The target is a polyhydroxyalkanoic acid system protein from Myxococcia.

Target sequence: MAKVVVQQNHSLSPDEAISKIAGFQEMMAKYGVKAKWKGHHADLKGLGVSGSIDVSDSEVVVTLKLGMMAKAAGVDADRLKKSIEKRLGPALSDG

Starting minibinder sequence: SEEFKRAVLEFLRNFSKDMIRFQGRVLRRPFKNPEAKERLIDAIIEAASRVDRIYERIEAEEDERRIERLQEEAKRLLERLKELERRQ

The predicted pose of the binder on its target:
């Protein structure tokens, strides 16, 4: 089982940060990954993917665990990590 | 035996590819009832999670009878998904 952790700093409130990553979540939903929020924490579930999003005053941490199905689909953990970083960085920056 | 275990794990990997294709069809397919689409997507995700756990258990299992029972559990999950798809 491969694990991906992406941490991104931000200077927003937690509610603003969650708002800024809504597009990332919608993109994931198109690929079958669903988020279930409780406060500033979300559980993530998809085909061969489980994980979480944790939002604090200073950072967003995305954690994913890749099961056999994700590996069978050709999902590469390093490429996935880079893809998430590429999307979260701009979403959480003010520029 | 080790060969038997590898064959069962290969079956589950091929099963997984079929489930990925199945979800892709469901995600792109128009549904009259959005709640039915959502329920099917949830069922697919839940079944997939159970299959991943079965795969892990088989990897750790040495008893061929237990491996067979786990494989049958996974086959039943696939059949349930096919039935749900047919109803849509």

All structures and effects described here come from computational prediction and assessment of the interface, not from measurement.

The binder mutation p.Ser16Val lowers predicted affinity relative to the starting design. Ser16, in helix 1, rests against the target's Met69, but with valine the complex cannot be modelled reliably, so its contacts are unknown. A branched side chain may need more room than this spot offers. The starting design remains the running best.

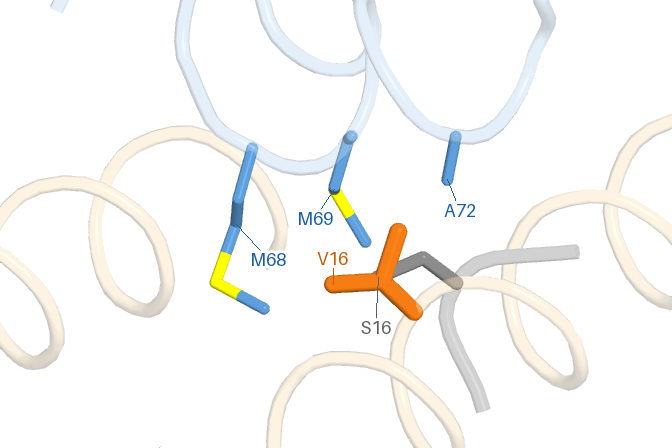
Close-up of p.Ser16Val, with the old side chain in gray, the new one in orange, and target residues Met68, Met69 and Ala72 in blue. Only one of the repeated predictions is pictured each time, with dashes for its possible hydrogen bonds; the text counts only contacts that most of the models share.

With p.Ala48Gly, predicted affinity rises, and the variant becomes the running best. Ala48 in helix 2 lies against the target's Leu47 and Met69, which glycine only grazes, while the binder's Met19 gains contact with Leu47. Removing the methyl group may let these hydrophobic loop residues settle more comfortably between the binder's helices.

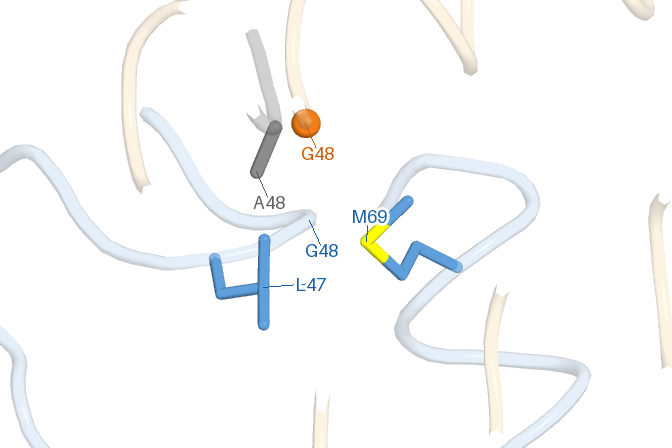
The p.Ala48Gly site with target residues Leu47, Gly48 and Met69.

The p.Leu12Lys variant is expected to be a much stronger binder and is carried forward. Leu12 in helix 1 has no consistent target contact, and lysine only brushes the target's Ala72. However, the binder's Ser16 now hydrogen-bonds to the target's Met69 backbone and meets its Ala72 and Ala73. The benefit may therefore be indirect, through a closer seating of helix 1.

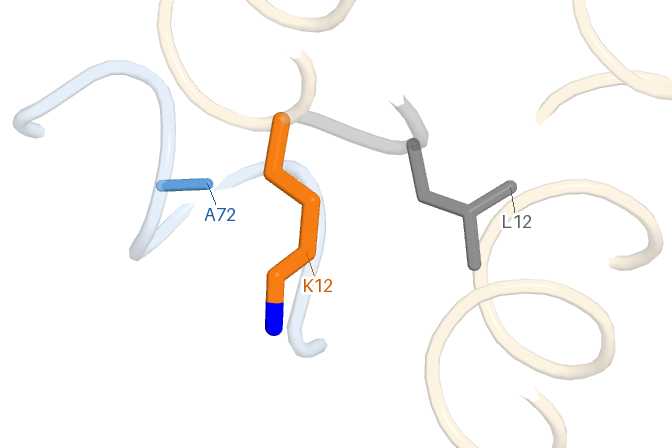
The p.Leu12Lys mutation beside the target's Ala72.

Predicted affinity falls with p.Leu27Tyr. Leucine at this helix 1 position sits against the target's Tyr31 and Gly32, whereas tyrosine meets Ala29 and Lys30 instead. The larger, rigid ring probably cannot occupy the leucine's place, and its new contacts appear not to compensate. Leu27 stays.

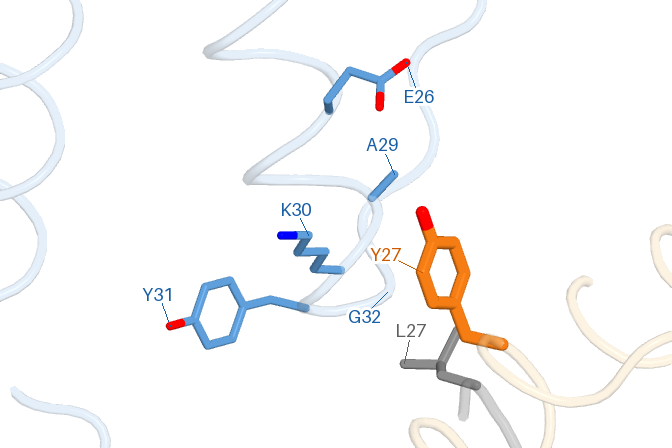
Position 27 in p.Leu27Tyr, with target residues Ala29, Lys30, Tyr31 and Gly32.

Introducing p.Val51Ile leaves predicted affinity about level, so valine is retained. Either side chain reaches the target's Met69 from helix 2. Elsewhere, the binder's Lys12 settles against the target's Ala72, while Ser16 loses its hydrogen bond to the Met69 backbone. These shifts may offset each other.

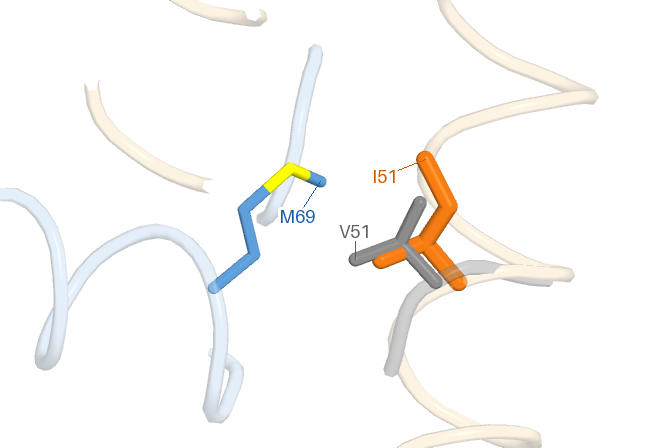
A view of p.Val51Ile and the target's Met69.

The p.Ile44Met variant is expected to be a much weaker binder and is set aside. Both residues contact the target's Leu47 from helix 2, and the binder's Lys12 even gains contact with the target's Ala72, so the contacts do not explain the drop. Possibly the longer, more flexible methionine fits this space poorly.

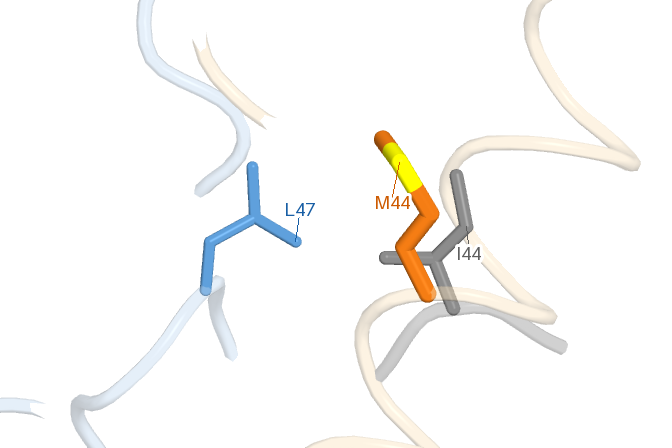
The p.Ile44Met site next to the target's Leu47.

Predicted affinity rises with p.Ile20Tyr, which joins the running best. Ile20 in helix 1 reaches only the target's Ala73. Tyrosine keeps that contact, extends across Leu47, Met69 and Ala70, and hydrogen-bonds to the Leu47 backbone. Its ring seems suited to spanning this nonpolar patch, with the hydroxyl finding a polar partner in the main chain. The binder's Lys12 also gains contact with the target's Ala72, while its Glu56 draws back from the target's Met68.

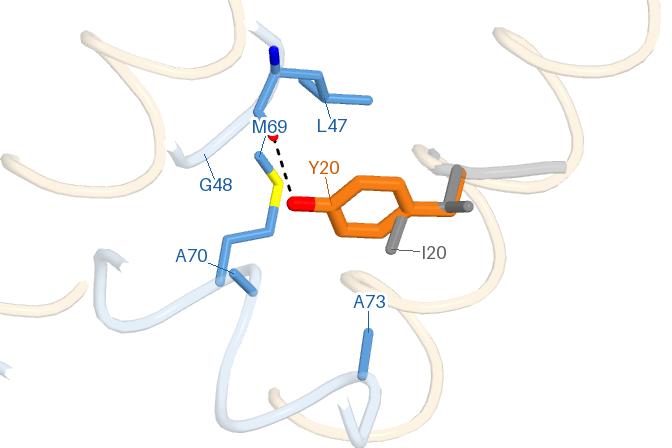
The p.Ile20Tyr mutation among target residues Leu47, Gly48, Met69, Ala70 and Ala73.

The mutation p.Arg13Lys makes little difference to predicted affinity and is not kept. Arginine and lysine both just skim the target's Ala72 from helix 1. Exchanging one long, positive side chain for another at so marginal a contact presumably alters little.

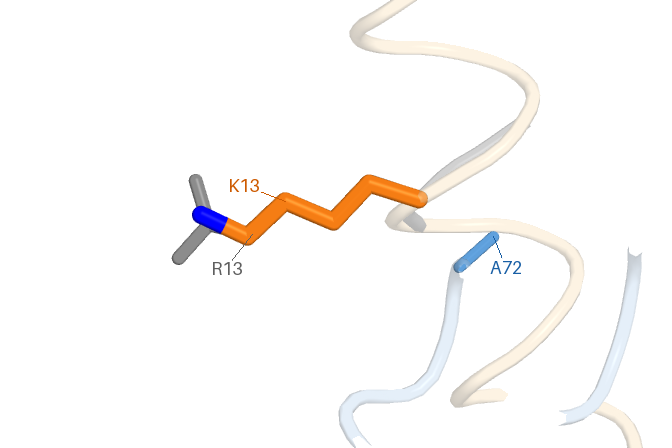
Close-up of p.Arg13Lys with the target's Ala72.

With p.Asp42Glu, predicted affinity holds steady. Asp42 in helix 2 forms a salt bridge with the target's Lys34, while the longer glutamate lies against that lysine without the bridge. This particular ion pair may be dispensable, perhaps because the negative charge remains and the binder's Glu38 also pairs with Lys34. The running best keeps aspartate.

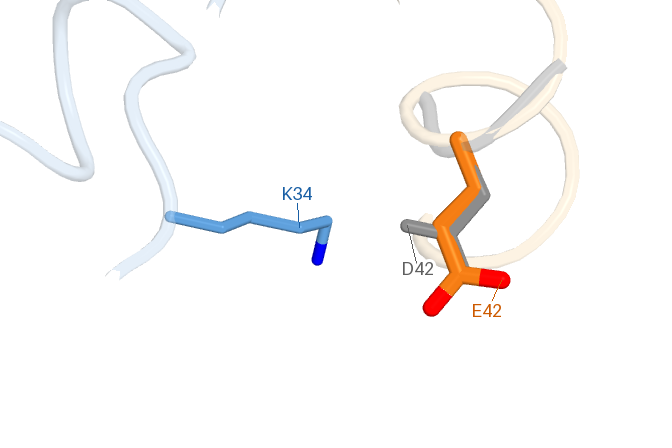
The p.Asp42Glu site and the target's Lys34.

A weaker binder is expected from p.Asp52Tyr, so it is dropped. Asp52 in helix 2 sits against the target's Gly67 and hydrogen-bonds to the backbone of Met68 and Met69. Tyrosine trades these interactions for contact with Met68, and the binder's Glu59 loses its own contact with that residue. The bulky ring may crowd the place where the target's loop leads into a helix.

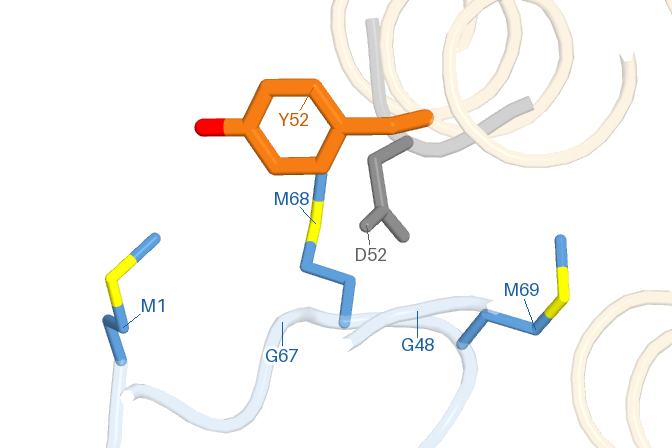
A view of p.Asp52Tyr with target residues including Gly67, Met68 and Met69.

Predicted affinity is essentially unchanged by p.Tyr55Phe. Either ring, projecting from helix 2, covers the target's Met68 and Met69, which suggests that the hydroxyl adds little. The binder's Glu56 gains contact with Met68, and its Lys12 loses contact with the target's Ala72. Tyr55 is retained.

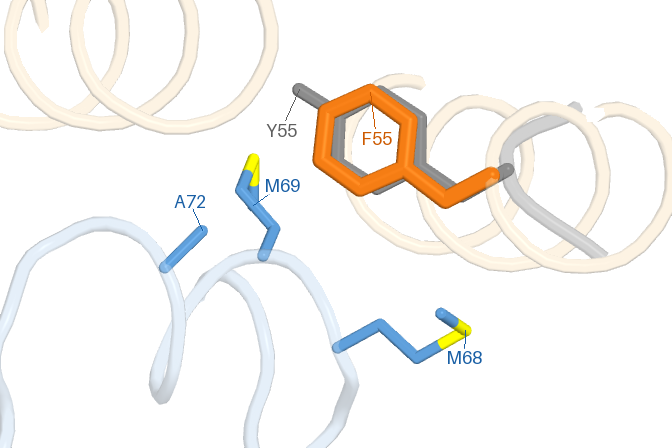
The p.Tyr55Phe mutation alongside target residues Met68, Met69 and Ala72.

The p.Ile44Thr variant is expected to bind about as well as the running best, which keeps isoleucine. Threonine preserves the contact with the target's Leu47 despite being smaller and more polar. It shares isoleucine's branching at the beta carbon, which methionine lacks, so a compact shape may matter more here than hydrophobicity.

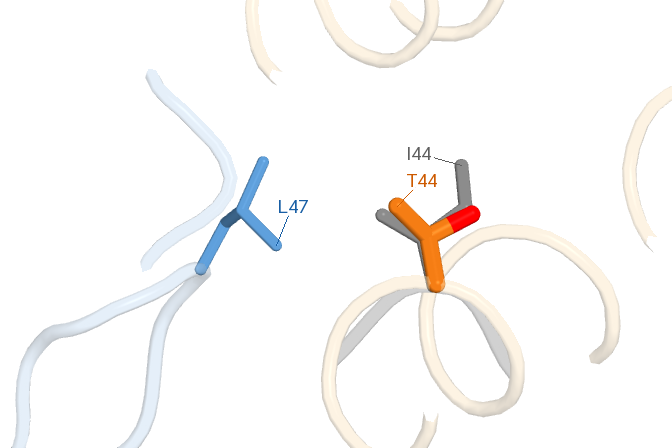
Position 44 in p.Ile44Thr, with the target's Leu47.

Predicted affinity falls sharply with p.Ser16Leu, and serine stays. Ser16 hydrogen-bonds to the target's Met69 backbone and nestles against Met69, Ala72 and Ala73; leucine retains only a nonpolar contact with Met69. The binder's Lys12, Lys17 and Tyr20 also part from the target's Ala72, Ala73 and Ala70, respectively. Together with the valine result, this suggests that a larger, nonpolar side chain pushes helix 1 away from the target.

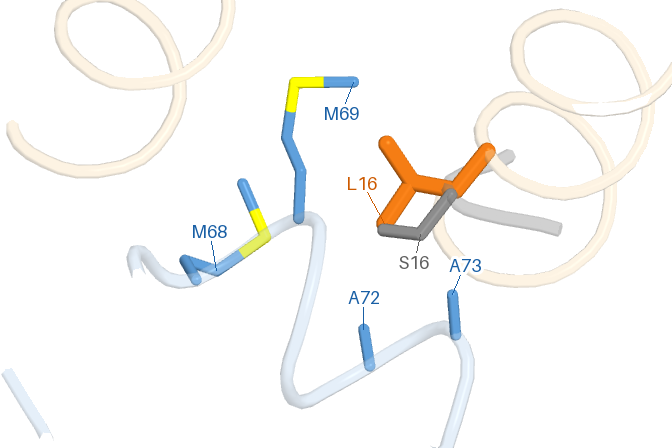
Close-up of p.Ser16Leu with target residues Met68, Met69, Ala72 and Ala73.

For p.Met19Leu, predicted affinity stays much the same. Both side chains contact the target's Leu47 and Met69 from helix 1, so a hydrophobic residue of similar size appears sufficient. The binder's Glu56 picks up the target's Met68 as its Lys12 lets go of the target's Ala72. Met19 remains in the running best.

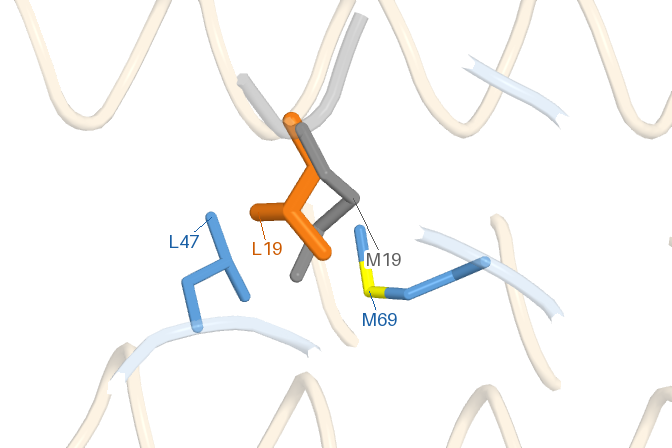
The p.Met19Leu site with the target's Leu47 and Met69.

No appreciable change in predicted affinity follows p.Arg13Leu, and it is not carried forward. Leucine makes fuller contact with the target's Ala72 than arginine's glancing touch. Since arginine, lysine and leucine fare alike, neither the charge nor the closer contact seems important here.

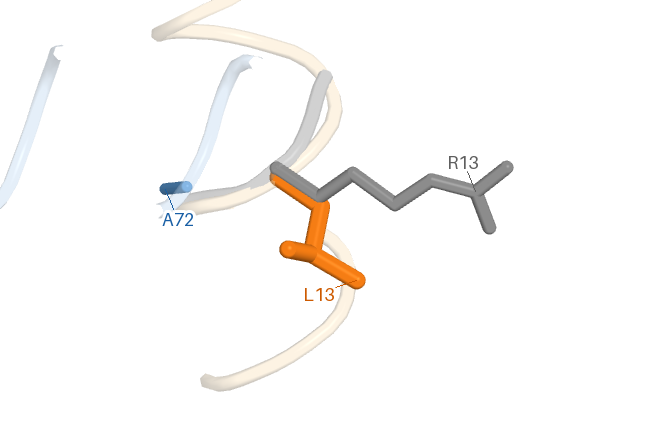
A view of p.Arg13Leu near the target's Ala72.

The p.Asp52Thr variant roughly matches the running best in predicted affinity, so aspartate stays. Threonine gives up the contact with the target's Gly67 and the backbone hydrogen bonds to Met68 and Met69, which it only brushes. Because this loss is tolerated, the fall with tyrosine more likely reflects bulk than missing hydrogen bonds.

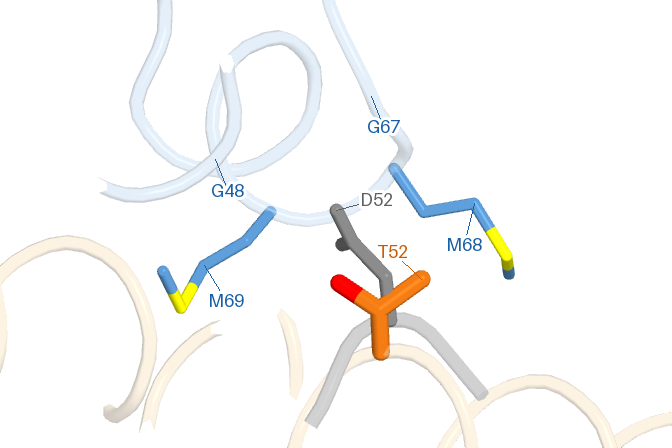
The p.Asp52Thr mutation with target residues Gly48, Gly67, Met68 and Met69.

Predicted affinity hardly moves with p.Glu56Lys, which is not adopted. Glutamate and lysine each make only slight contact with the target's Met68 from helix 2. With no charged target partner for either, reversing the charge probably has little to act on.

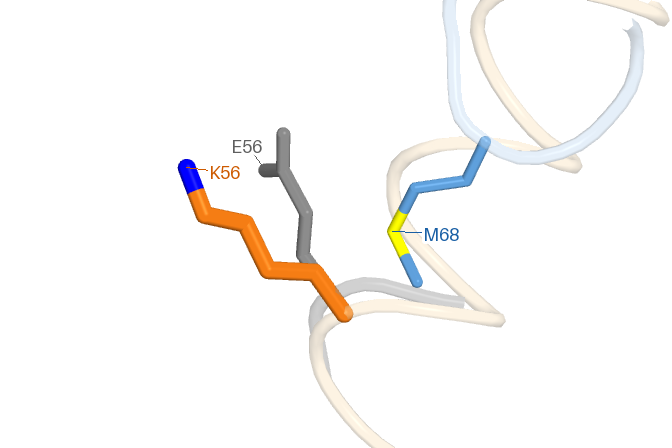
The p.Glu56Lys site beside the target's Met68.

With p.Glu38Asp, the design is expected to be neither a stronger nor a weaker binder. The shorter aspartate in helix 2 keeps the salt bridge to the target's Lys34 and adds a backbone hydrogen bond with it, without evident benefit. Either acid seems able to serve this lysine, and Glu38 is kept.

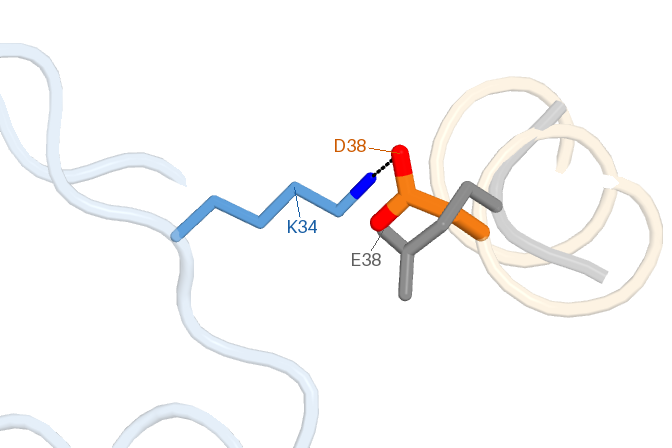
Close-up of p.Glu38Asp with the target's Lys34.

The best design overall is p.Leu12Lys/p.Ile20Tyr/p.Ala48Gly. It is expected to be a much stronger binder than the starting design, and its interface is predicted with confidence.

Final sequence: SEEFKRAVLEFKRNFSKDMYRFQGRVLRRPFKNPEAKERLIDAIIEAGSRVDRIYERIEAEEDERRIERLQEEAKRLLERLKELERRQ

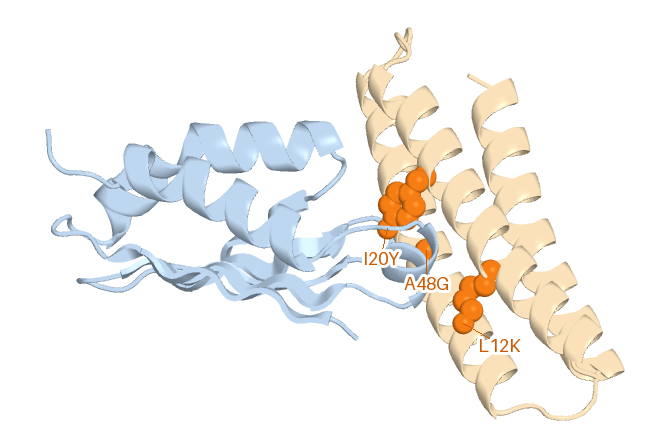
The whole final complex, with the target in pale blue, the binder in pale orange, and the side chains that differ from the start as orange spheres.

The predictions favor a binder that fits closely around the target's Leu47 and Met69 and the neighboring alanines. On helix 1, this means a small serine at 16 that can hydrogen-bond to the target's backbone, a tyrosine at 20 that spans the patch, and methionine or leucine at 19. Lysine is strongly preferred to leucine at 12, apparently for an indirect reason, and leucine is preferred to tyrosine at 27.

On helix 2, the predictions favor glycine over alanine at 48 and a compact, beta-branched residue at 44. Valine or isoleucine at 51 and either tyrosine or phenylalanine at 55 meet the target's methionine patch. Acids at 38 and 42 face the target's Lys34, as do the binder's untested Ile41 and Ile45. Binder positions 13 and 56 are peripheral and tolerate the charge changes tried.

The changes to avoid are valine or leucine at 16, methionine at 44, and tyrosine at 27 or 52. A larger side chain appears to help where there is open surface to cover, and to hurt where the two proteins already lie close.